Interviewer: The target is an AraC family transcriptional regulator from Paenibacillaceae.

Target sequence: MYEWNEMVQHMVDWVEANLTESSSLLKMSEQFGYSPYYCSRQFNQLTGMTLRDYVWTRRISRAALELRDTDQRVLDIAVKYGFSSQEAFTRAFTKAFQLSPAAYQKAPRPIPLAIRLECSRLIII

Starting minibinder: SRAMRAFLEAYDILQEKVERKAMELPFEEGERLFHEFYHAMGLLERAIRHGHHHDRGPERRLLRFAREALGLSPEEMEEIRRLVREMR

Backbone model:
């Protein structure tokens, strides 16, 4: 039985449930009872990503869907997904998708969105 | 607030650097790096929340950590210094 696969899947699930809130290694450490470093190491070992990279990739992708599908202001979406400012959000969005959030909202087009990770393992007994 | 927004942005940037740096280190050194990071950020957060911006000790500790423990480039250090100024 491979219990470590369940631990990382629970970490991913917790991140997804708290994506619009402050999801930090410190909070994960408190939630799961491991040191921040141990959480970071386990997450990176099993997913190939730092926790910060996963969270921001998912936040940016969810924000892009809201920009496409709603009339919300860019600032409001940035705040919803935990960006410190519209400027910070614009930098991150443009880095990810090569166009500004405002330009995307005005003329949406296909962009490569990240989906949630699934650490699926079949444990056959 | 503007100060807390700058703090959270710096926190986010530095956490990524800490995570990447720690993957290159032996376990005990990685634990020490994370401990030092959270200690420095905690001192700075308390200074912001209590309005003691004239005490530059927490800022200097963070900047030393970023330069010496993380080895940030001059460009990366300039970004952190800008954010630290915004915390005032």
């Amino acid at each position: 039985m491979y219990e470590w696969n369940e631990m990382v899947q629970h970490m991913v699930d917790w991140v997804e449930a708290n994506l619009t809130e402050s999801s930090s290694l410190l909070k994960m450490s408190e939630q799961f009872g491991y040191s921040p470093y141990y959480c970071s190491r386990q997450f990176n070992q099993l997913t190939g990503m730092t926790l910060r990279d996963y969270v921001w990739t998912r936040r940016i992708s969810r924000a892009a869907l809201e920009l496409r599908d709603t009339d919300q202001r860019v600032l409001d979406i940035a705040v919803k997904y935990g960006f410190s400012s519209q400027e910070a959000f614009t930098r991150a969005f443009t880095k990810a998708f090569q166009l500004s959030p405002a330009a995307y909202q005005k003329a949406p087009r296909p962009i490569p969105l990240a989906i949630r990770l699934e650490c699926s393992r079949l444990i056959i007994i | 607030s503007r100060a807390m927004r700058a703090f959270l942005e710096a926190y986010d940037i530095l956490q990524e650097k800490v995570e990447r740096k720690a993957m290159e280190l032996p376990f005990e050194e990685g634990e020490r790096l994370f401990h030092e990071f959270y200690h420095a950020m905690g001192l700075l957060e308390r200074a912001i929340r209590h309005g003691h911006h004239h005490d530059r000790g927490p800022e200097r500790r963070l900047l030393r950590f970023a330069r010496e423990a993380l080895g940030l480039s001059p460009e990366e250090m300039e970004e952190i210094r800008r954010l630290v100024r915004e915390m005032r």

Designer: All structures and outcomes are computed rather than measured, with each effect drawn from comparing predicted interfaces.

Interviewer: Take binder Asp12 to Asn with Phe27 to Ile. Is that positive, negative or null for affinity?

Designer: Negative, by prediction. Asp12 forms a salt bridge with target Arg52 and a hydrogen bond with target Trp56, while Phe27 rests against target Tyr37 and Arg41. This candidate has no reliable bound arrangement, and neither edit can be blamed alone. The starting design remains the baseline for comparison.

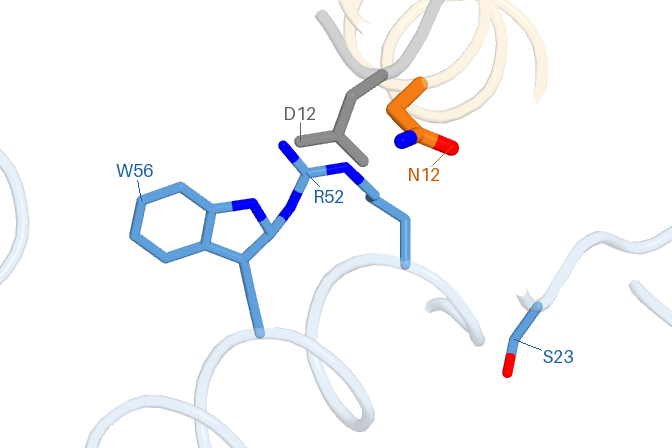
Binder Asp12 to Asn near target Arg52 and Trp56, with the old side chain gray, the new one orange and target residues blue. Throughout, dashed lines are the polar contacts of just the one model drawn; some don't hold up in repeat predictions, and the text doesn't count them.

Interviewer: What is the impact of binder Phe27 to Ile with Tyr38 to Arg?

Designer: Predicted binding strength decreases, so both are dropped. The original rings cover target Tyr37 and Arg41, and target Leu26 and Pro36, respectively. Losing that aromatic surface may matter, but the candidate's placement is too uncertain to describe new contacts.

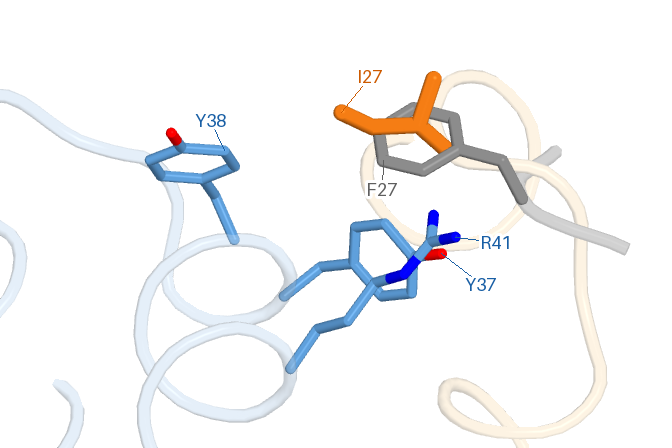
Binder Phe27 to Ile beside target Tyr37 and Arg41.

Interviewer: Does Tyr11 to Gln make the binder better or worse?

Designer: Better, as modelled, and this becomes the baseline. Binder Tyr11 only grazes target Leu26, and glutamine finds no lasting partner. A smaller polar residue may suit this peripheral spot on the first helix, though the contacts don't explain the gain.

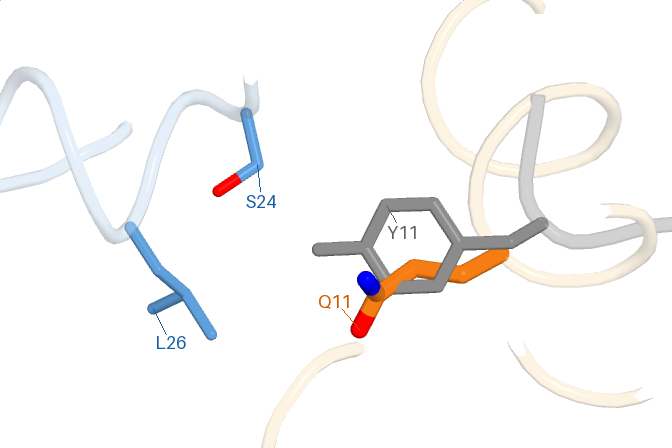
Binder Tyr11 to Gln near target Ser24 and Leu26.

Interviewer: Suppose someone changes binder Glu9 to Thr. Is that an upgrade?

Designer: No, a predicted downgrade, so Glu9 stays. It lies against target Ser84 and hydrogen bonds to it, whereas threonine, probably too short, hardly reaches it. Binder Glu19 also loses its hydrogen bond to the backbone of target Arg52.

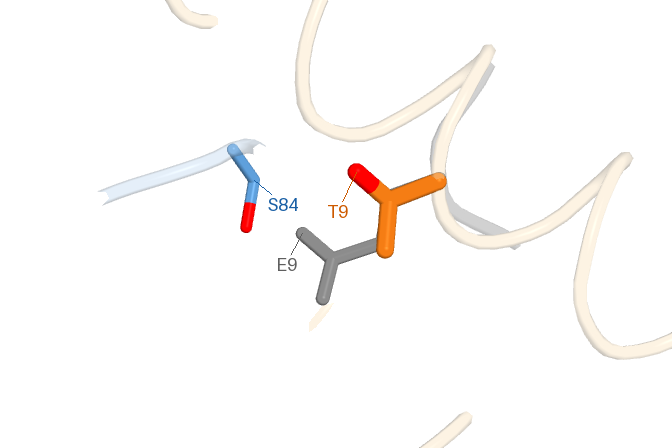
Binder Glu9 to Thr beside target Ser84.

Interviewer: How does binder Tyr38 to His rate for affinity?

Designer: Negative, the prediction says, and tyrosine is kept. Both rings sit against target Leu26 and Pro36, so the partners are unchanged. The smaller, more polar histidine may cover that nonpolar patch less well.

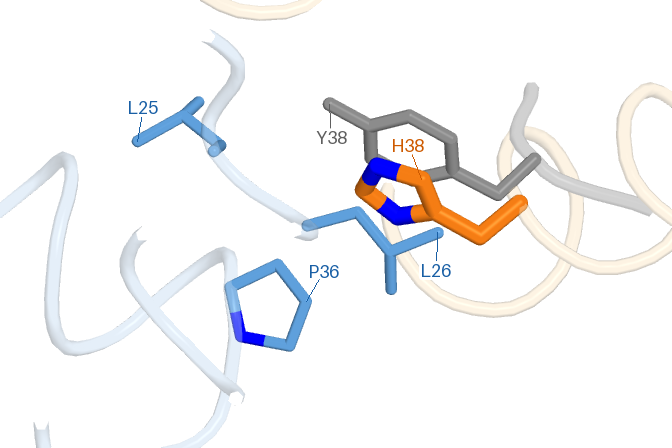
Binder Tyr38 to His near target Leu26 and Pro36.

Interviewer: What does binder Phe27 to Pro do to binding strength?

Designer: Computed binding strength increases, and Pro27 joins Gln11 in the baseline. Proline keeps the contact with target Tyr37 but gives up target Arg41, while binder Arg20 gains contact with target Thr50. Since this position touches less of the target, the benefit may come from proline stiffening the backbone early in the second helix.

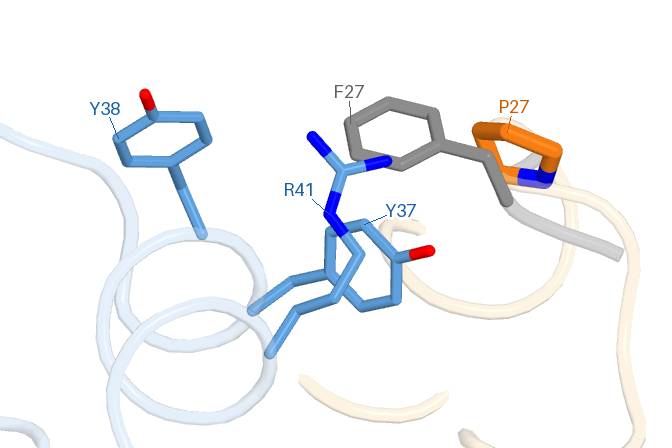
Binder Phe27 to Pro beside target Tyr37 and Arg41.

Interviewer: Is the binder better or worse with its Arg5 changed to Tyr?

Designer: Neither; predicted binding stays comparable, and the baseline stands. Arg5 leans on target Ser84, while tyrosine holds no consistent contact. That suggests the arginine's contact contributes little.

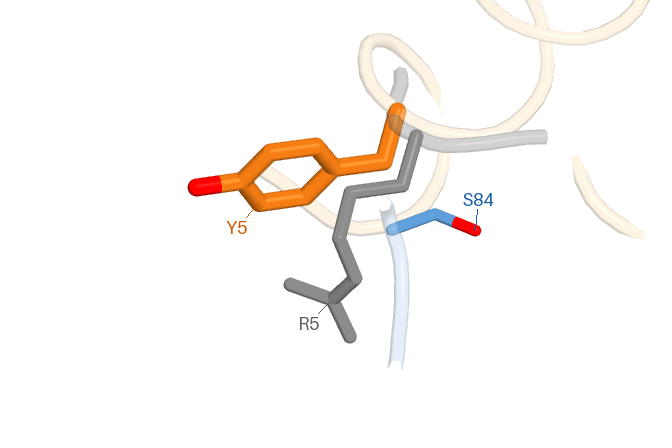
Binder Arg5 to Tyr near target Ser84.

Interviewer: Suppose binder Arg5 to Tyr comes with Glu19 to Thr. Would that improve binding?

Designer: No, it is a modelled downgrade, and neither is kept. Glu19 hydrogen bonds to target Ser40 and the backbone of target Leu51 and Arg52. Threonine retains only contact with target Thr50. Binder Glu16 gains a hydrogen bond to that residue, but binder Glu9 loses its bond to target Ser84. Tyr5 again lacks a partner and was neutral alone, so Thr19 is the likelier cause.

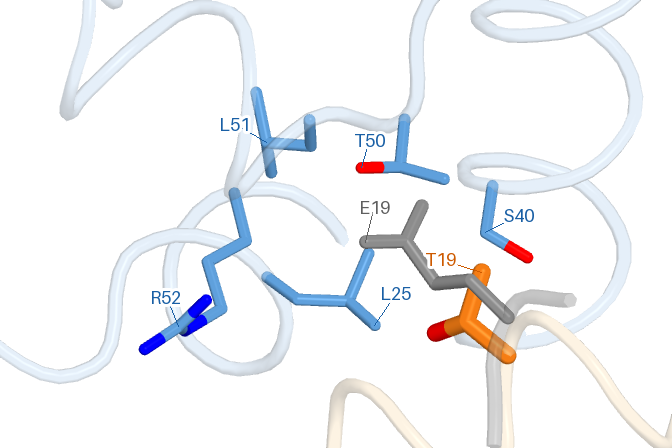
Binder Glu19 to Thr among target Ser40, Thr50, Leu51 and Arg52.

Interviewer: Rate binder Glu31 to Ala: positive, negative or null?

Designer: Strongly negative for predicted affinity, so Glu31 stays. Alanine still touches target Tyr37 but cannot make glutamate's hydrogen bond to target Ser35. With no other contact changing, that bond looks like an important anchor for the second helix.

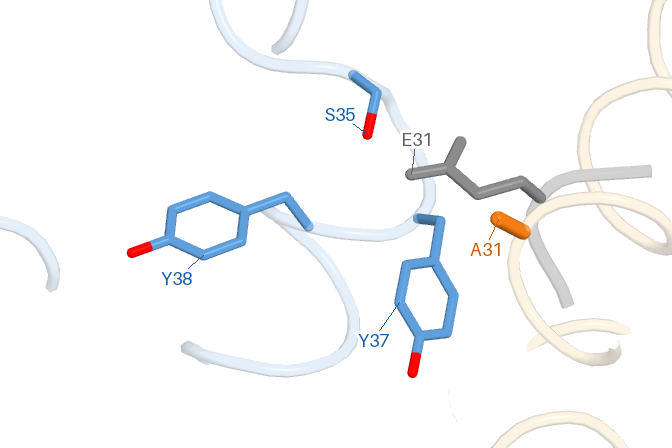
Binder Glu31 to Ala beside target Ser35 and Tyr37.

Interviewer: How does binder Glu16 to Trp affect binding strength?

Designer: It is essentially unaffected in the prediction, so Glu16 remains. Both residues lie against target Arg52, and tryptophan replaces a close approach of like charges at target Asp53 with a hydrogen bond. Binder Gln15 also reaches target Ser24. However, binder Arg20 loses its contact with target Thr50 and its salt bridge to target Asp53, so gains and losses may cancel.

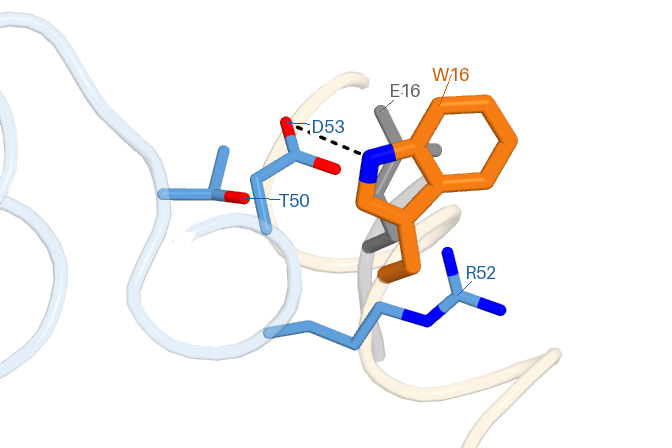
Binder Glu16 to Trp near target Thr50, Arg52 and Asp53.

Interviewer: Do Asp12 to Gln and Gln15 to Met together make the binder better or worse?

Designer: Worse, as computed, and both are set aside. Asp12 only brushes target Arg52 and Trp56 in this baseline, and Gln12 settles against that tryptophan with a hydrogen bond. Met15 still touches target Leu25 but loses glutamine's bond to its backbone. That loss, or removing a negative charge near the arginine, could be responsible.

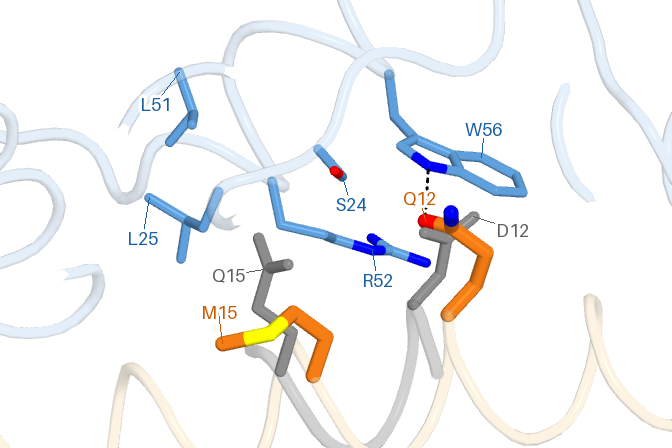
Binder Asp12 to Gln and Gln15 to Met near target Leu25, Arg52 and Trp56.

Interviewer: Would binder Gln15 to Leu with Arg20 to Pro be an upgrade?

Designer: Yes, a predicted upgrade, and both enter the baseline. Position 15 trades its contact and backbone hydrogen bond with target Leu25 for contact with target Arg52, whose long carbon chain may suit leucine. Pro20 gives up arginine's contacts with target Thr50 and Asp53.

Elsewhere, binder Leu8 meets target Ser22, binder Gln11 hydrogen bonds to target Ser23, and binder Met23 reaches target Ser40, while binder Glu19 leaves target Leu25. Proline can bend a helix, so the first helix may sit differently, but neither edit can take the credit alone.

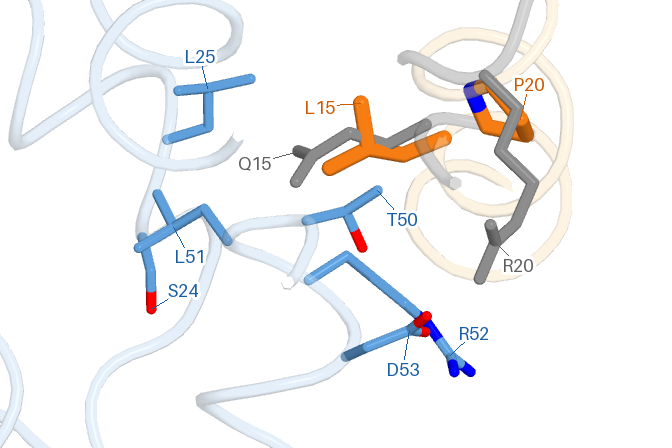
Binder Gln15 to Leu and Arg20 to Pro near target Leu25, Thr50, Arg52 and Asp53.

Interviewer: Is binder Leu15 to Glu with Glu16 to Asp positive, negative or null?

Designer: Strongly negative, by prediction, so the baseline holds. Glu15 adds a salt bridge to target Arg52 and a hydrogen bond to the backbone of target Leu25. Asp16 keeps its salt bridge to that arginine but no longer nestles against it. Despite some new contacts elsewhere, binder Leu8 leaves target Ser22, and binder Gln11 and Asp12 lose their bonds to target Ser23 and Trp56. The local gains apparently cannot offset the losses along the helix.

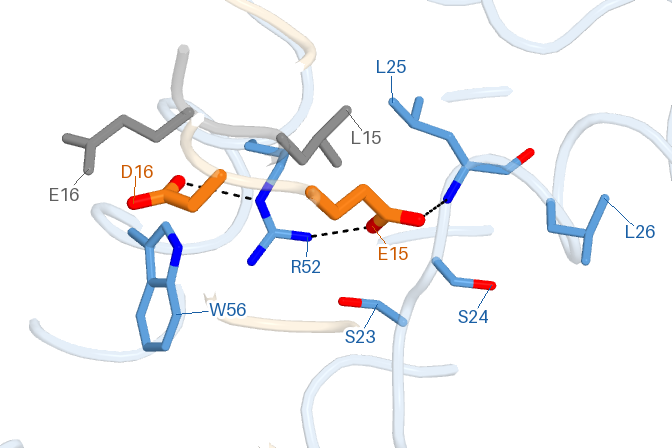
Binder Leu15 to Glu and Glu16 to Asp near target Ser23, Leu25, Arg52 and Trp56.

Interviewer: What is the impact of binder Gly30 to Trp?

Designer: Expected binding strength decreases sharply, and glycine stays. Gly30 just skims target Tyr37, and with tryptophan the binder cannot be placed with confidence. There is probably no room for so large a ring where the second helix approaches the target.

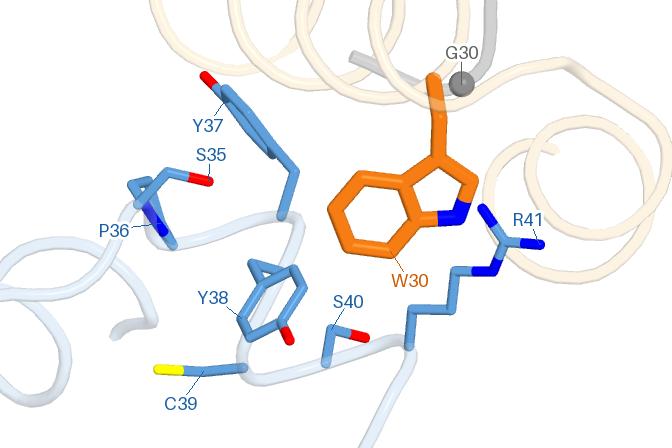
Binder Gly30 to Trp near target Pro36, Tyr37 and Ser40.

Interviewer: Does changing its Glu19 to Lys give a better or a worse binder?

Designer: A far worse one in the prediction, so Glu19 is retained. Glutamate can accept hydrogen bonds from target Ser40 and the backbone of target Leu51 and Arg52, which positively charged lysine cannot. That explanation is an inference, since this candidate has no dependable bound structure.

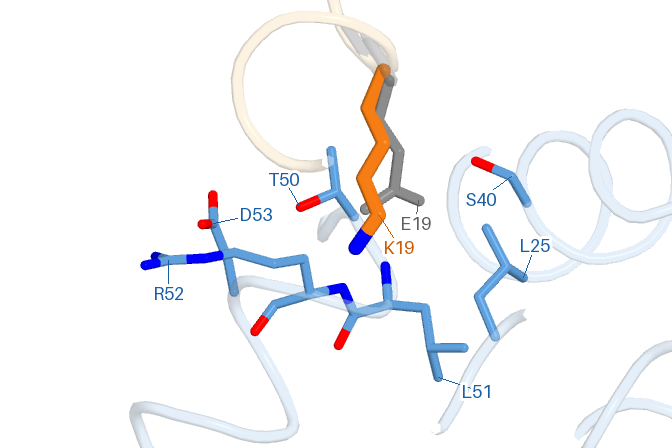
Binder Glu19 to Lys, laid onto the baseline's pose, near target Ser40, Leu51 and Arg52.

Interviewer: Suppose someone combines binder Glu9 to Gly with Glu16 to Asp. Is that an upgrade?

Designer: No, a large predicted downgrade, and neither carries forward. Glycine loses the contact and hydrogen bond with target Ser84 and may loosen the helix. Asp16 again keeps only the salt bridge to target Arg52, and binder Asp12 loses its bond to target Trp56. Both candidates containing Asp16 lose that bond, but each includes another edit, so aspartate's share is uncertain.

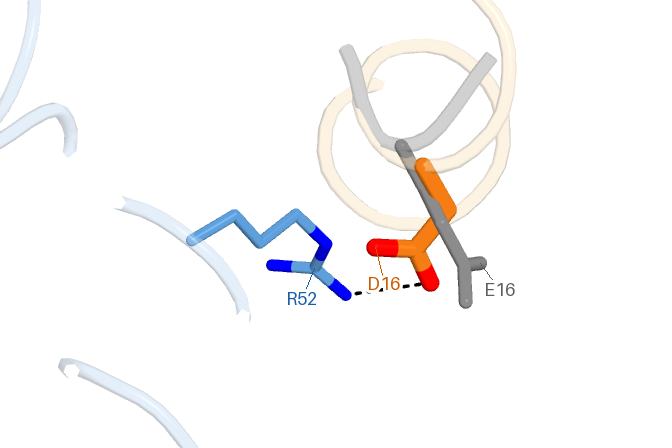
Binder Glu16 to Asp beside target Arg52.

Interviewer: Which design ranks best overall?

Designer: The binder carrying Tyr11 to Gln, Gln15 to Leu, Arg20 to Pro and Phe27 to Pro. It is predicted to bind far better than the start, with a confidently modelled interface.

Its sequence: SRAMRAFLEAQDILLEKVEPKAMELPPEEGERLFHEFYHAMGLLERAIRHGHHHDRGPERRLLRFAREALGLSPEEMEEIRRLVREMR

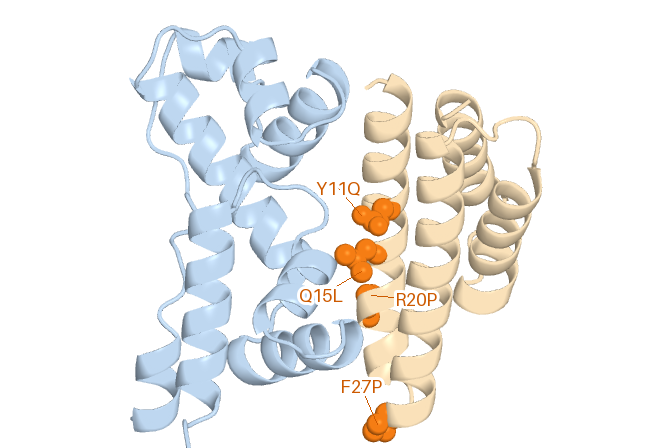
The whole final complex, with the target pale blue, the binder pale orange and side chains that differ from the start as orange spheres.

Interviewer: What does this target want from a binder?

Designer: The predictions favor glutamates that reach hydrogen bond donors: binder Glu19 at target Ser40 and the Leu51 and Arg52 backbone, binder Glu31 at target Ser35, and binder Glu9 at target Ser84. Binder Asp12, Leu15 and Glu16 surround target Arg52 with negative charge and nonpolar surface, although tryptophan is tolerated at position 16 in an earlier baseline.

On the second helix, the favored design sets binder Tyr38 against target Leu26 and Pro36. Binder Phe34, never varied, covers target Leu25, Pro36, Tyr37 and Ser40. The predictions also prefer binder Gln11 and Pro27, and Leu15 with Pro20 as a pair.

They disfavor shortening the binder's anchoring glutamates, a positive charge at position 19, a bulky ring at 30 and histidine at 38, and they cast doubt on aspartate at 16. An added hydrogen bond or salt bridge should be weighed against the contacts lost elsewhere.